# Reading the interface of a helical minibinder against a DUF1018 protein

The starting design was a 94-residue, three-helix minibinder, modelled against a DUF1018 domain-containing protein from Methylococcaceae, or possibly one domain of it.

Target sequence: MSKKRFVQAVVIRSLPELPKLSAAINYAEGLWDGLTQHGYGADKGMPNENKDWYQALTSRQKKWFTGFWNAFNYKNNRNGAAMRWAQLGDLTPEEYKVIIEAAKKEAVKQLPSGQARKMAQGWLHEKRYQDYQPSKQTKVVEKTHVLMRLNNELKAIKKLYESSKSDALLKQIEKLEQAIRDARV

Starting design: NRHLRRRRMRRLRQGRQYALSVAIFFAEALANNEDAPPEIRRRGWRALVRLVDLIDEVEEMIENGDDDEERIEEIFDDMEDIFEEMARVILLMA

Folding the sequences together gives this model.
Amino acid sequence: MSKKRFVQAVVIRSLPELPKLSAAINYAEGLWDGLTQHGYGADKGMPNENKDWYQALTSRQKKWFTGFWNAFNYKNNRNGAAMRWAQLGDLTPEEYKVIIEAAKKEAVKQLPSGQARKMAQGWLHEKRYQDYQPSKQTKVVEKTHVLMRLNNELKAIKKLYESSKSDALLKQIEKLEQAIRDARV
Amino acid sequence: NRHLRRRRMRRLRQGRQYALSVAIFFAEALANNEDAPPEIRRRGWRALVRLVDLIDEVEEMIENGDDDEERIEEIFDDMEDIFEEMARVILLMA
Repeated sequence: MSKKRFVQAVVIRSLPELPKLSAAINYAEGLWDGLTQHGYGADKGMPNENKDWYQALTSRQKKWFTGFWNAFNYKNNRNGAAMRWAQLGDLTPEEYKVIIEAAKKEAVKQLPSGQARKMAQGWLHEKRYQDYQPSKQTKVVEKTHVLMRLNNELKAIKKLYESSKSDALLKQIEKLEQAIRDARV
Repeated sequence: NRHLRRRRMRRLRQGRQYALSVAIFFAEALANNEDAPPEIRRRGWRALVRLVDLIDEVEEMIENGDDDEERIEEIFDDMEDIFEEMARVILLMA
């Protein structure tokens, strides 16, 4: 069991039982510290190469990774590719489309004689899917995505601030408002 | 029939409160962890926005008395996936 799964399980299960979020955090951290001091889970501090990374993906990630894996069509080191897919996190449909279209182009790309195809793991890690984006089109898409993202984050944080009155969230609101002003320029 | 509706509405209200607590906890963790890698922070903010969107939908269902069981199960399955992503982000920030 990884530290990630342990903390997730404890936090999720503790919140219905504990009256405060800080109590759930302290409880989960105390358990982790106690277990690691006694050697339990101490060897889980790095990505486990024996881990089945595909099974660790969320349902949406599995579905989209399968689409990527088939579109890339160089089926070598699936577990390493799944690990890199997990590191991309939760993609927007637009981000996924960029990767899939690039994977399709990569699958049919003509290579010099004797040159091996790049494996999906390295291709994802190096973000080689960006090589297929036009420079002008990529900048327009990036600016649009940045502004949409910042506004969506601001809306979400404002809702949570109204519910909690957290000083940390108020400071985050101020940062987001400044970032939106900066991005418009 | 009436008992099922009350059970489903209670489940929605409890699920909303739980998800809201998780969202606030996670948002504070992101806000207080400015030194984390930008790609990890971006994953975190994306997961937060998704969760708040689902909370908004649950609130709307509660307001309208909408007890569509298939949609309720779908929402809570999606929330579970988001919670797993949030836990991964927290560990990657540590």

The binder's first two helices lay against a helix-loop-helix near the target's C-terminus. Binder Ala23, Ile24, Leu48 and Val52 gathered around target Leu160, with binder Trp45 and Val49 farther along the same target helix. Binder Glu28 hydrogen-bonded to Ser166 in the target's loop. Salt bridges joined binder Glu34 to target Lys175, Asp56 and Glu59 to target Lys159, Arg46 to target Glu95, and Arg50 to target Asp90.

All structures and binding effects here came from computation, not experiment. Each trial was compared with the parent sequence, meaning the best design up to that point.

## Trial 1: Ala23Ile

Ala23Ile was computed to be strongly unfavorable. The alanine, in helix 1, had rested against target Leu160, and with isoleucine no reliable binding pose emerged. The likely reading is that the helix sat too close to the target to admit a larger, branched side chain.

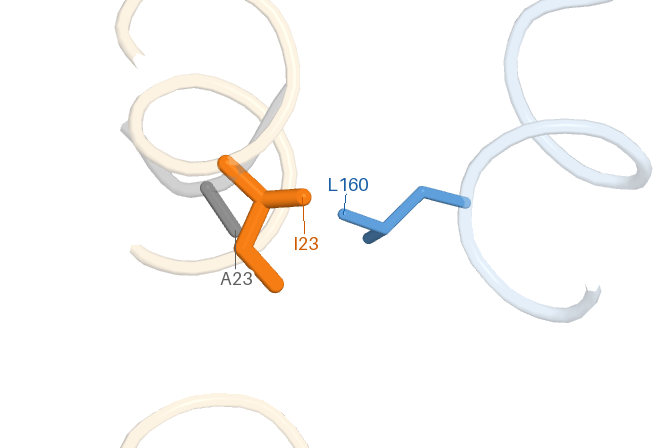
Ala23Ile overlaid on the parent's pose near target Leu160, with the old side chain gray, the new one orange and target residues blue. These views use one predicted model apiece and draw its polar contacts as dashes; a bond that most other predictions lack is treated as absent in the text.

## Trial 2: Trp45Met

Trp45Met was computed to be favorable and became part of the parent sequence. The helix 2 tryptophan had touched target Glu153, Ile157 and Gln172. Methionine kept Glu153 and Ile157 but gave up Gln172, and the binder repositioned. A slim, flexible hydrophobic chain may have fitted here more easily than a rigid indole ring.

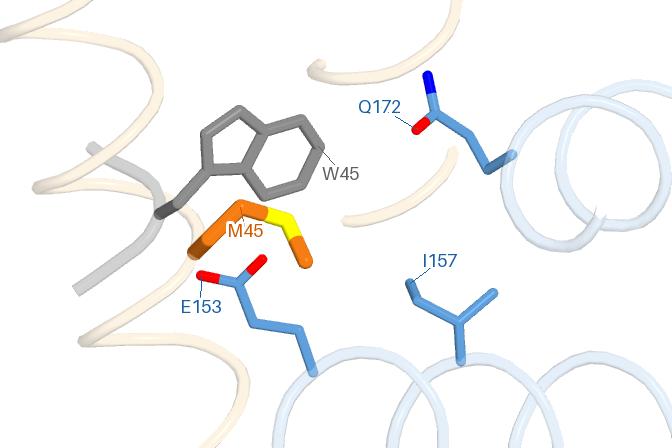
Trp45Met with target Glu153, Ile157 and Gln172.

## Trial 3: Glu34Pro and Asp56Asn

Together, Glu34Pro and Asp56Asn were computed to be about neutral, so neither was kept. Proline in the binder's loop lost the salt bridge to target Lys175, while asparagine in helix 2 replaced the one to target Lys159 with a hydrogen bond. The binder moved, bringing its Arg42 against target Arg149. Neither charge appeared essential.

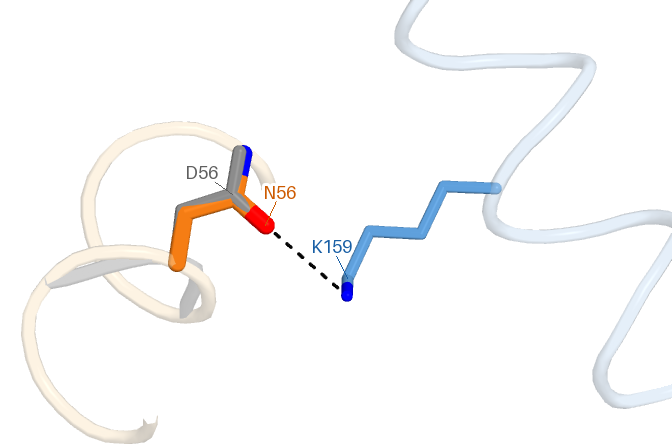
Asp56Asn beside target Lys159.

## Trial 4: Asn1Ser and Gln14Ala

Asn1Ser with Gln14Ala made no appreciable computed difference. Neither the N-terminal position nor the one in helix 1 engaged the target consistently, before or after. In the altered pose, binder Tyr18 met target Leu15 and binder Phe25 met target Gln8 and Ile12, to no net benefit.

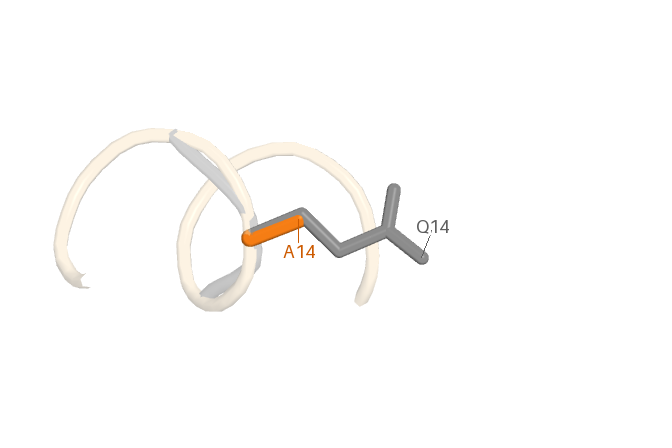
Gln14Ala, with no target residue near enough to draw.

## Trial 5: Glu34Pro and Met93Leu

The computed effect of Glu34Pro plus Met93Leu was neutral. Proline only grazed target Lys175, where glutamate had formed a salt bridge, and position 93 in helix 3 stayed out of the interface. Losing that bridge again seemed to cost little, perhaps because water competes well for exposed charges.

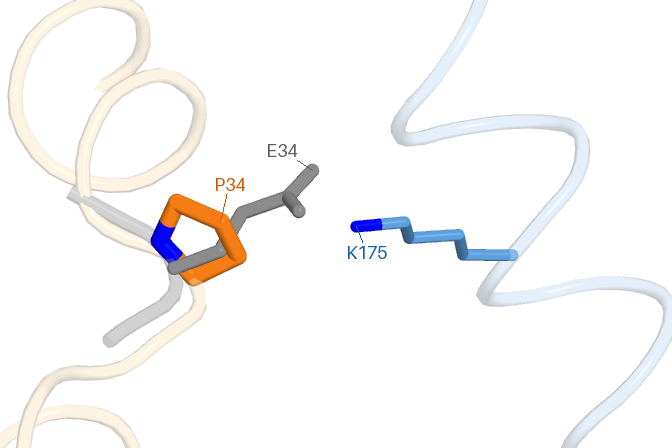
Glu34Pro next to target Lys175.

## Trial 6: Phe25Tyr and Val49Phe

Phe25Tyr and Val49Phe were computed to be highly unfavorable as a pair. Phe25 in helix 1 had lacked a lasting contact, whereas Val49 in helix 2 had sat against target Asn152 and Glu153. The variant had no trustworthy pose. Crowding by a ring at position 49 is plausible, but the tyrosine could not be cleared of blame.

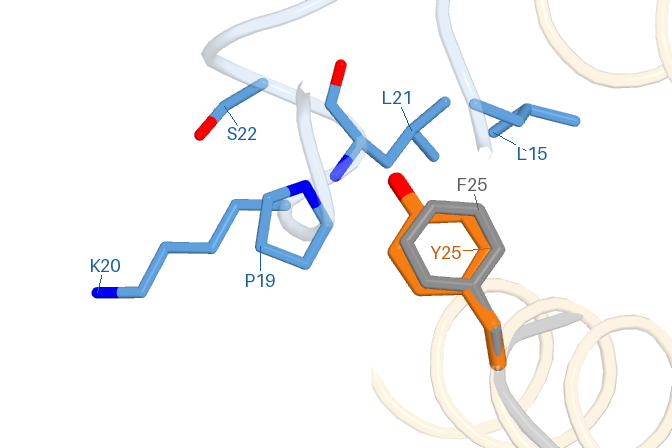
Phe25Tyr overlaid on the parent's pose, with target Leu15 and Pro19 through Ser22.

## Trial 7: Glu34Lys and Leu48Phe

Combining Glu34Lys with Leu48Phe was computed to be very unfavorable. The complex could no longer be modelled with confidence. Lysine would put a positive charge near target Lys175, and phenylalanine would add bulk where the helix 2 leucine had met target Leu160. Repulsion, crowding or both could have been responsible.

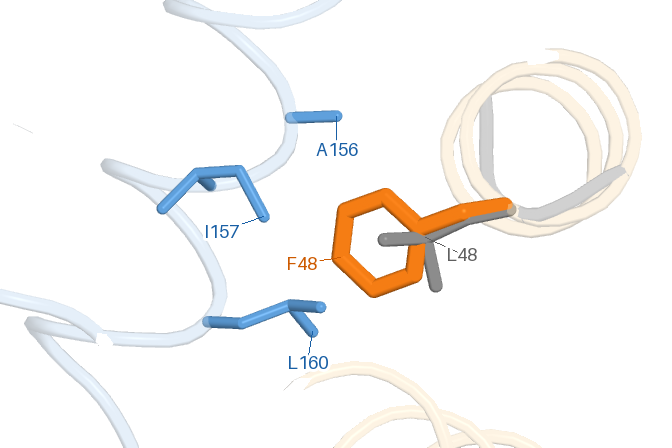
Leu48Phe overlaid on the parent's pose, with target Ala156, Ile157 and Leu160.

## Trial 8: Asp56Asn

On its own, Asp56Asn was computed to be essentially neutral. The amide still lay against target Lys159 and hydrogen-bonded to it in place of the salt bridge. An uncharged polar partner apparently sufficed, possibly because binder Glu59 still offered a negative charge nearby.

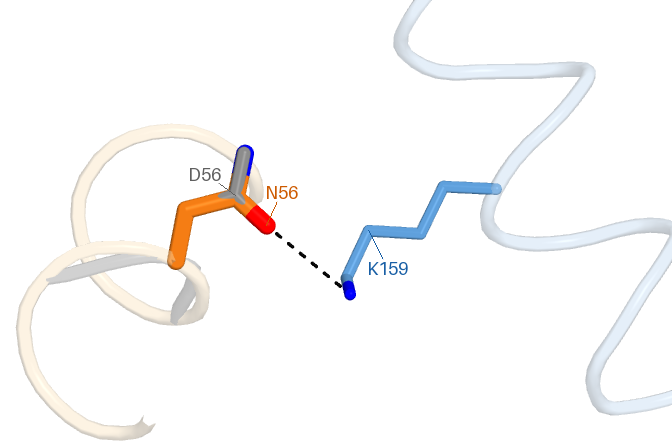
Asp56Asn and target Lys159.

## Trial 9: Ala94Ile

Ala94Ile left predicted binding about where it was. Neither residue held a contact from the binder's C-terminus. A change in pose paired binder Glu39 with target Lys127 and brought binder Arg42 against target Arg149, without an overall gain.

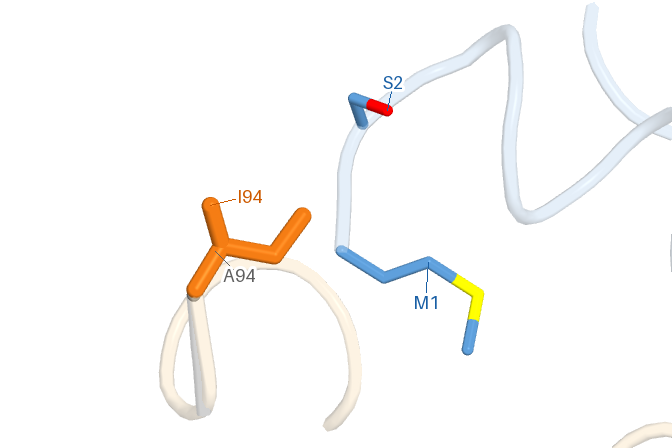
Ala94Ile with target Met1 and Ser2.

## Trial 10: Ala23Leu and Glu34Ala

Ala23Leu with Glu34Ala was computed to be severely unfavorable. No dependable pose remained. Alanine could not form the bridge to target Lys175, but the proline variants had tolerated that loss. Suspicion therefore fell on the extra bulk facing target Leu160, as with Ala23Ile, although leucine was not tested alone.

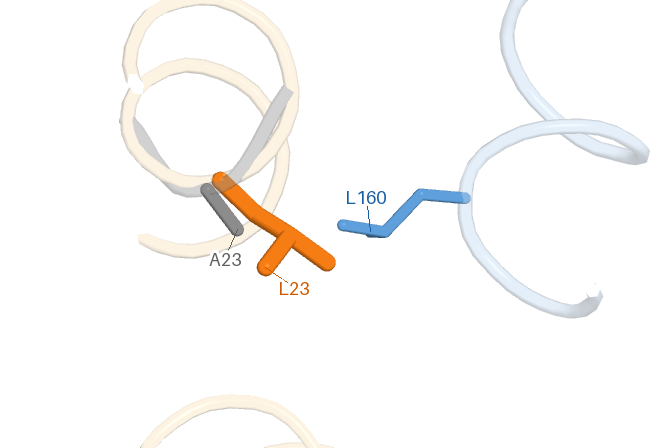
Ala23Leu overlaid on the parent's pose beside target Leu160.

## Trial 11: Phe83Trp

For Phe83Trp, the computed result was little change. Neither aromatic side chain at this helix 3 position formed a persistent target contact. The binder adjusted and its Arg42 touched target Arg149, but the larger ring found nothing to grip.

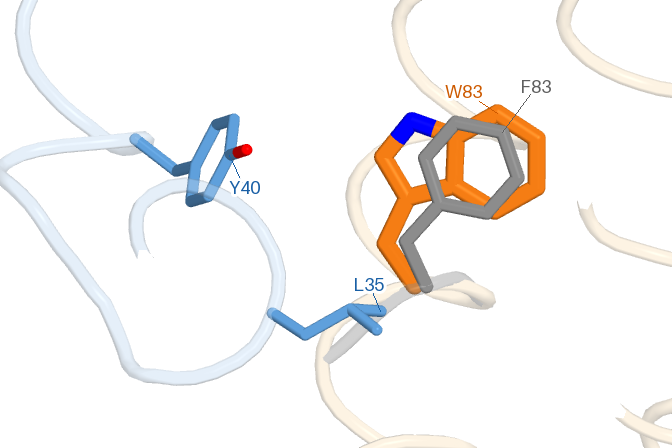
Phe83Trp with target Leu35 and Tyr40.

## Trial 12: Ala87Lys

Ala87Lys was computed to be neither favorable nor unfavorable. Although the binder moved, this helix 3 position stayed clear of the target, so the added charge presumably had no partner there to attract or repel.

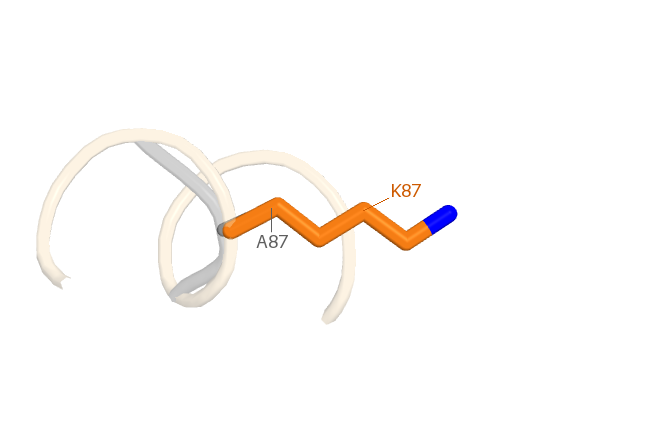
Ala87Lys, with no target residue within drawing range.

## Trial 13: Ala31Leu and Glu59Gln

The pairing of Ala31Leu and Glu59Gln was computed to be strongly unfavorable. In helix 1, leucine kept alanine's contacts with target Ala168 and Gln172 and added Leu169. However, binder Ala27 and Glu28 lost their packing against that leucine, and Glu28 also ceased to nestle against target Ser166. In helix 2, glutamine dropped the salt bridge to target Lys159.

The larger residue may have levered helix 1 out of place, though the lost charge could also have mattered.

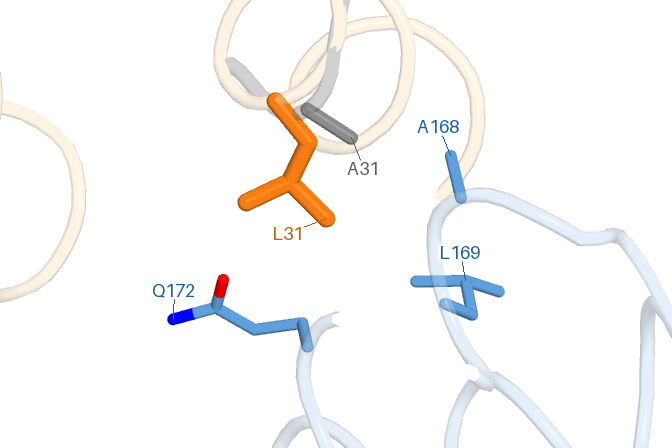
Ala31Leu facing target Ala168, Leu169 and Gln172.

## Trial 14: Glu28Asp and Leu92Ile

Glu28Asp and Leu92Ile were jointly computed to be unfavorable. Aspartate in helix 1 preserved the hydrogen bond to target Ser166 but no longer lay snugly against it or Leu169. Position 92 in helix 3 was outside the interface with either residue. This suggested that glutamate's extra methylene provided useful packing, although the edits were not separated.

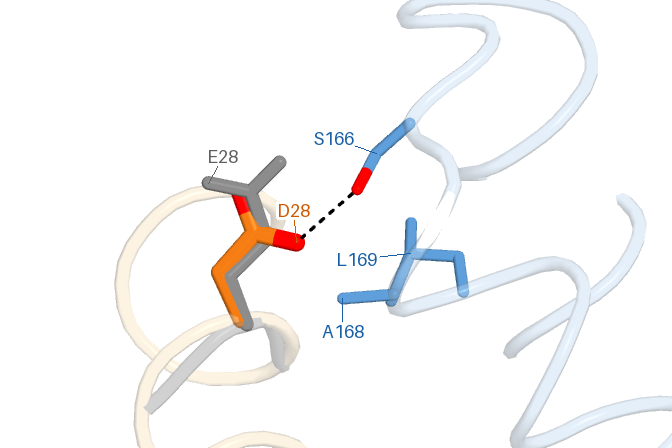
Glu28Asp with target Ser166, Ala168 and Leu169.

## Trial 15: Leu20Tyr and Ile24Ser

Making Leu20Tyr and Ile24Ser together was computed to be unfavorable. Both sat in helix 1. Tyrosine firmed up leucine's faint contacts with target Leu160 and Ser163 and hydrogen-bonded to the backbone of target Lys159. Serine only brushed Leu160, where isoleucine had covered both it and target Ser164.

The binder's Ala27 and Glu28 also slipped off target Leu169. The lost hydrophobic packing probably outweighed both the tyrosine's gains and new contacts near the target's N-terminus.

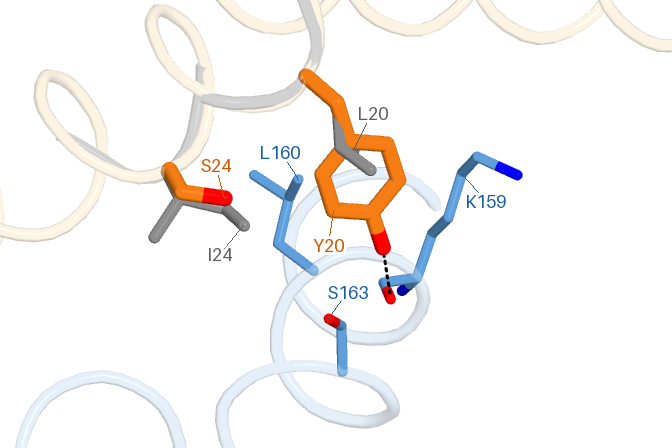
Leu20Tyr and Ile24Ser with target Lys159, Leu160 and Ser163.

## Trial 16: Phe25Arg and Ala27Thr

Phe25Arg plus Ala27Thr, both in helix 1, was computed to be unfavorable. Arginine reached target Leu15 and Pro19, which phenylalanine had not held, and threonine added target Ile157 to alanine's contact with Leu169. Meanwhile, binder Glu28 traded its packing on target Ser166 and Leu169 for Ala168. That displacement may have been the cost, but either edit could have caused it.

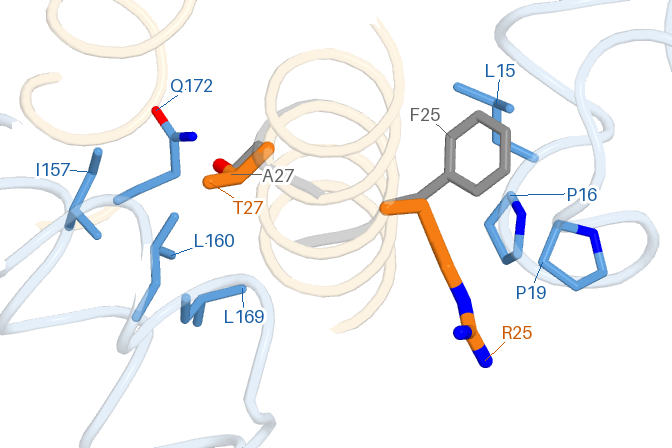
Phe25Arg and Ala27Thr among target residues including Leu15, Pro19, Ile157 and Leu169.

## Trial 17: Met9Gln and Leu48Thr

Met9Gln with Leu48Thr was computed to be favorable, and both edits joined the parent sequence. Position 9 in helix 1 had no regular target contact either way. Threonine at 48 only skimmed target Ile157 and Leu160, whereas leucine had pressed against Leu160. As the binder resettled, its Leu20 gained contact with target Ser163 and its Ala27 left target Leu169.

The contacts did not clearly explain the gain. A smaller residue at 48 may have eased the fit, but an indirect effect of Gln9 remained possible.

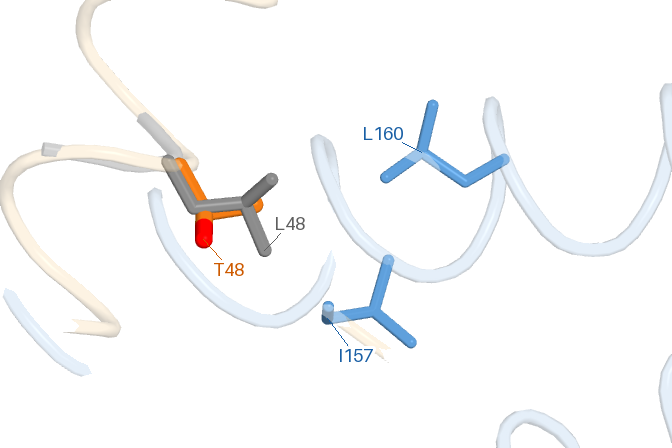
Leu48Thr with target Ile157 and Leu160.

## Trial 18: Glu34Pro

Glu34Pro alone was computed to be roughly neutral and was not kept. The salt bridge to target Lys175 disappeared, and binder Ile90 and Leu91 came against target Ala9 in a changed pose. The bridge looked dispensable here too, though those new contacts may have compensated.

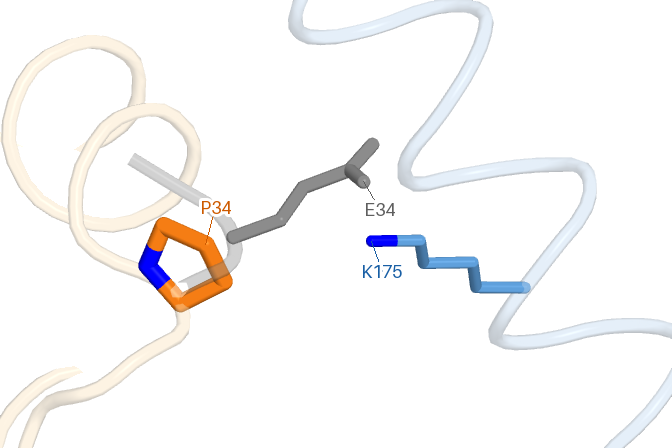
Glu34Pro near target Lys175.

## The final design and what this target wants

The best design came from trial 17. It carried Met9Gln, Trp45Met and Leu48Thr, and was computed to be far more favorable than the start, with a confidently predicted interface.

Final sequence: NRHLRRRRQRRLRQGRQYALSVAIFFAEALANNEDAPPEIRRRGMRATVRLVDLIDEVEEMIENGDDDEERIEEIFDDMEDIFEEMARVILLMA

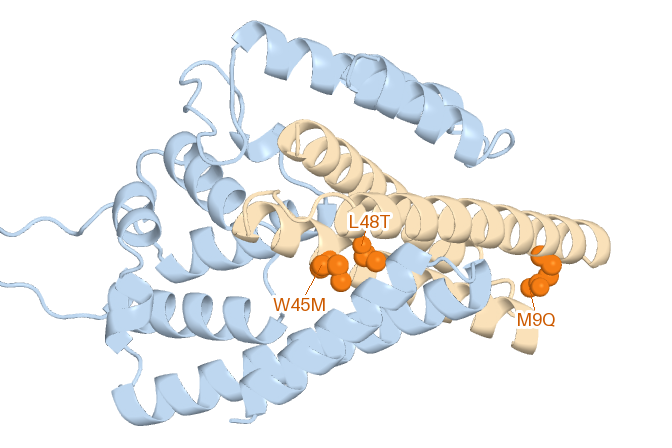
The final complex, with the target pale blue, the binder pale orange and side chains that differ from the start as orange spheres.

In this model, helix 3 also took part. Binder Glu80 paired with target Lys20, Glu84 touched target Tyr27, Leu91 met target Trp32 and Leu35, and Ala94 met Trp32. No trial isolated the value of those contacts.

The predictions favored a close, uncrowded fit around target Ile157, Leu160 and Leu169. On the binder, that meant tiny alanine at 23 and flexible methionine rather than tryptophan at 45, the two preferences shown by single edits. Paired edits pointed less certainly to hydrophobic isoleucine at 24, alanine at 27 and 31, and compact side chains at 48 and 49, namely threonine and valine. They also favored glutamate at 28, long enough both to hydrogen-bond with target Ser166 and to lie against Leu169.

At the polar rim, position 56 accepted aspartate or asparagine opposite target Lys159, and position 34 accepted glutamate or proline. The salt bridges from binder Arg46, Arg50 and Glu59 persisted in the final model but were never tested individually.

The predictions argued most against enlarging position 23. Variants with more bulk at 31, 48 or 49, or with lysine at 34, also fared much worse, though always alongside another edit. Extra contacts alone did not signal better predicted binding, particularly when Glu28 lost its seat on the target's loop.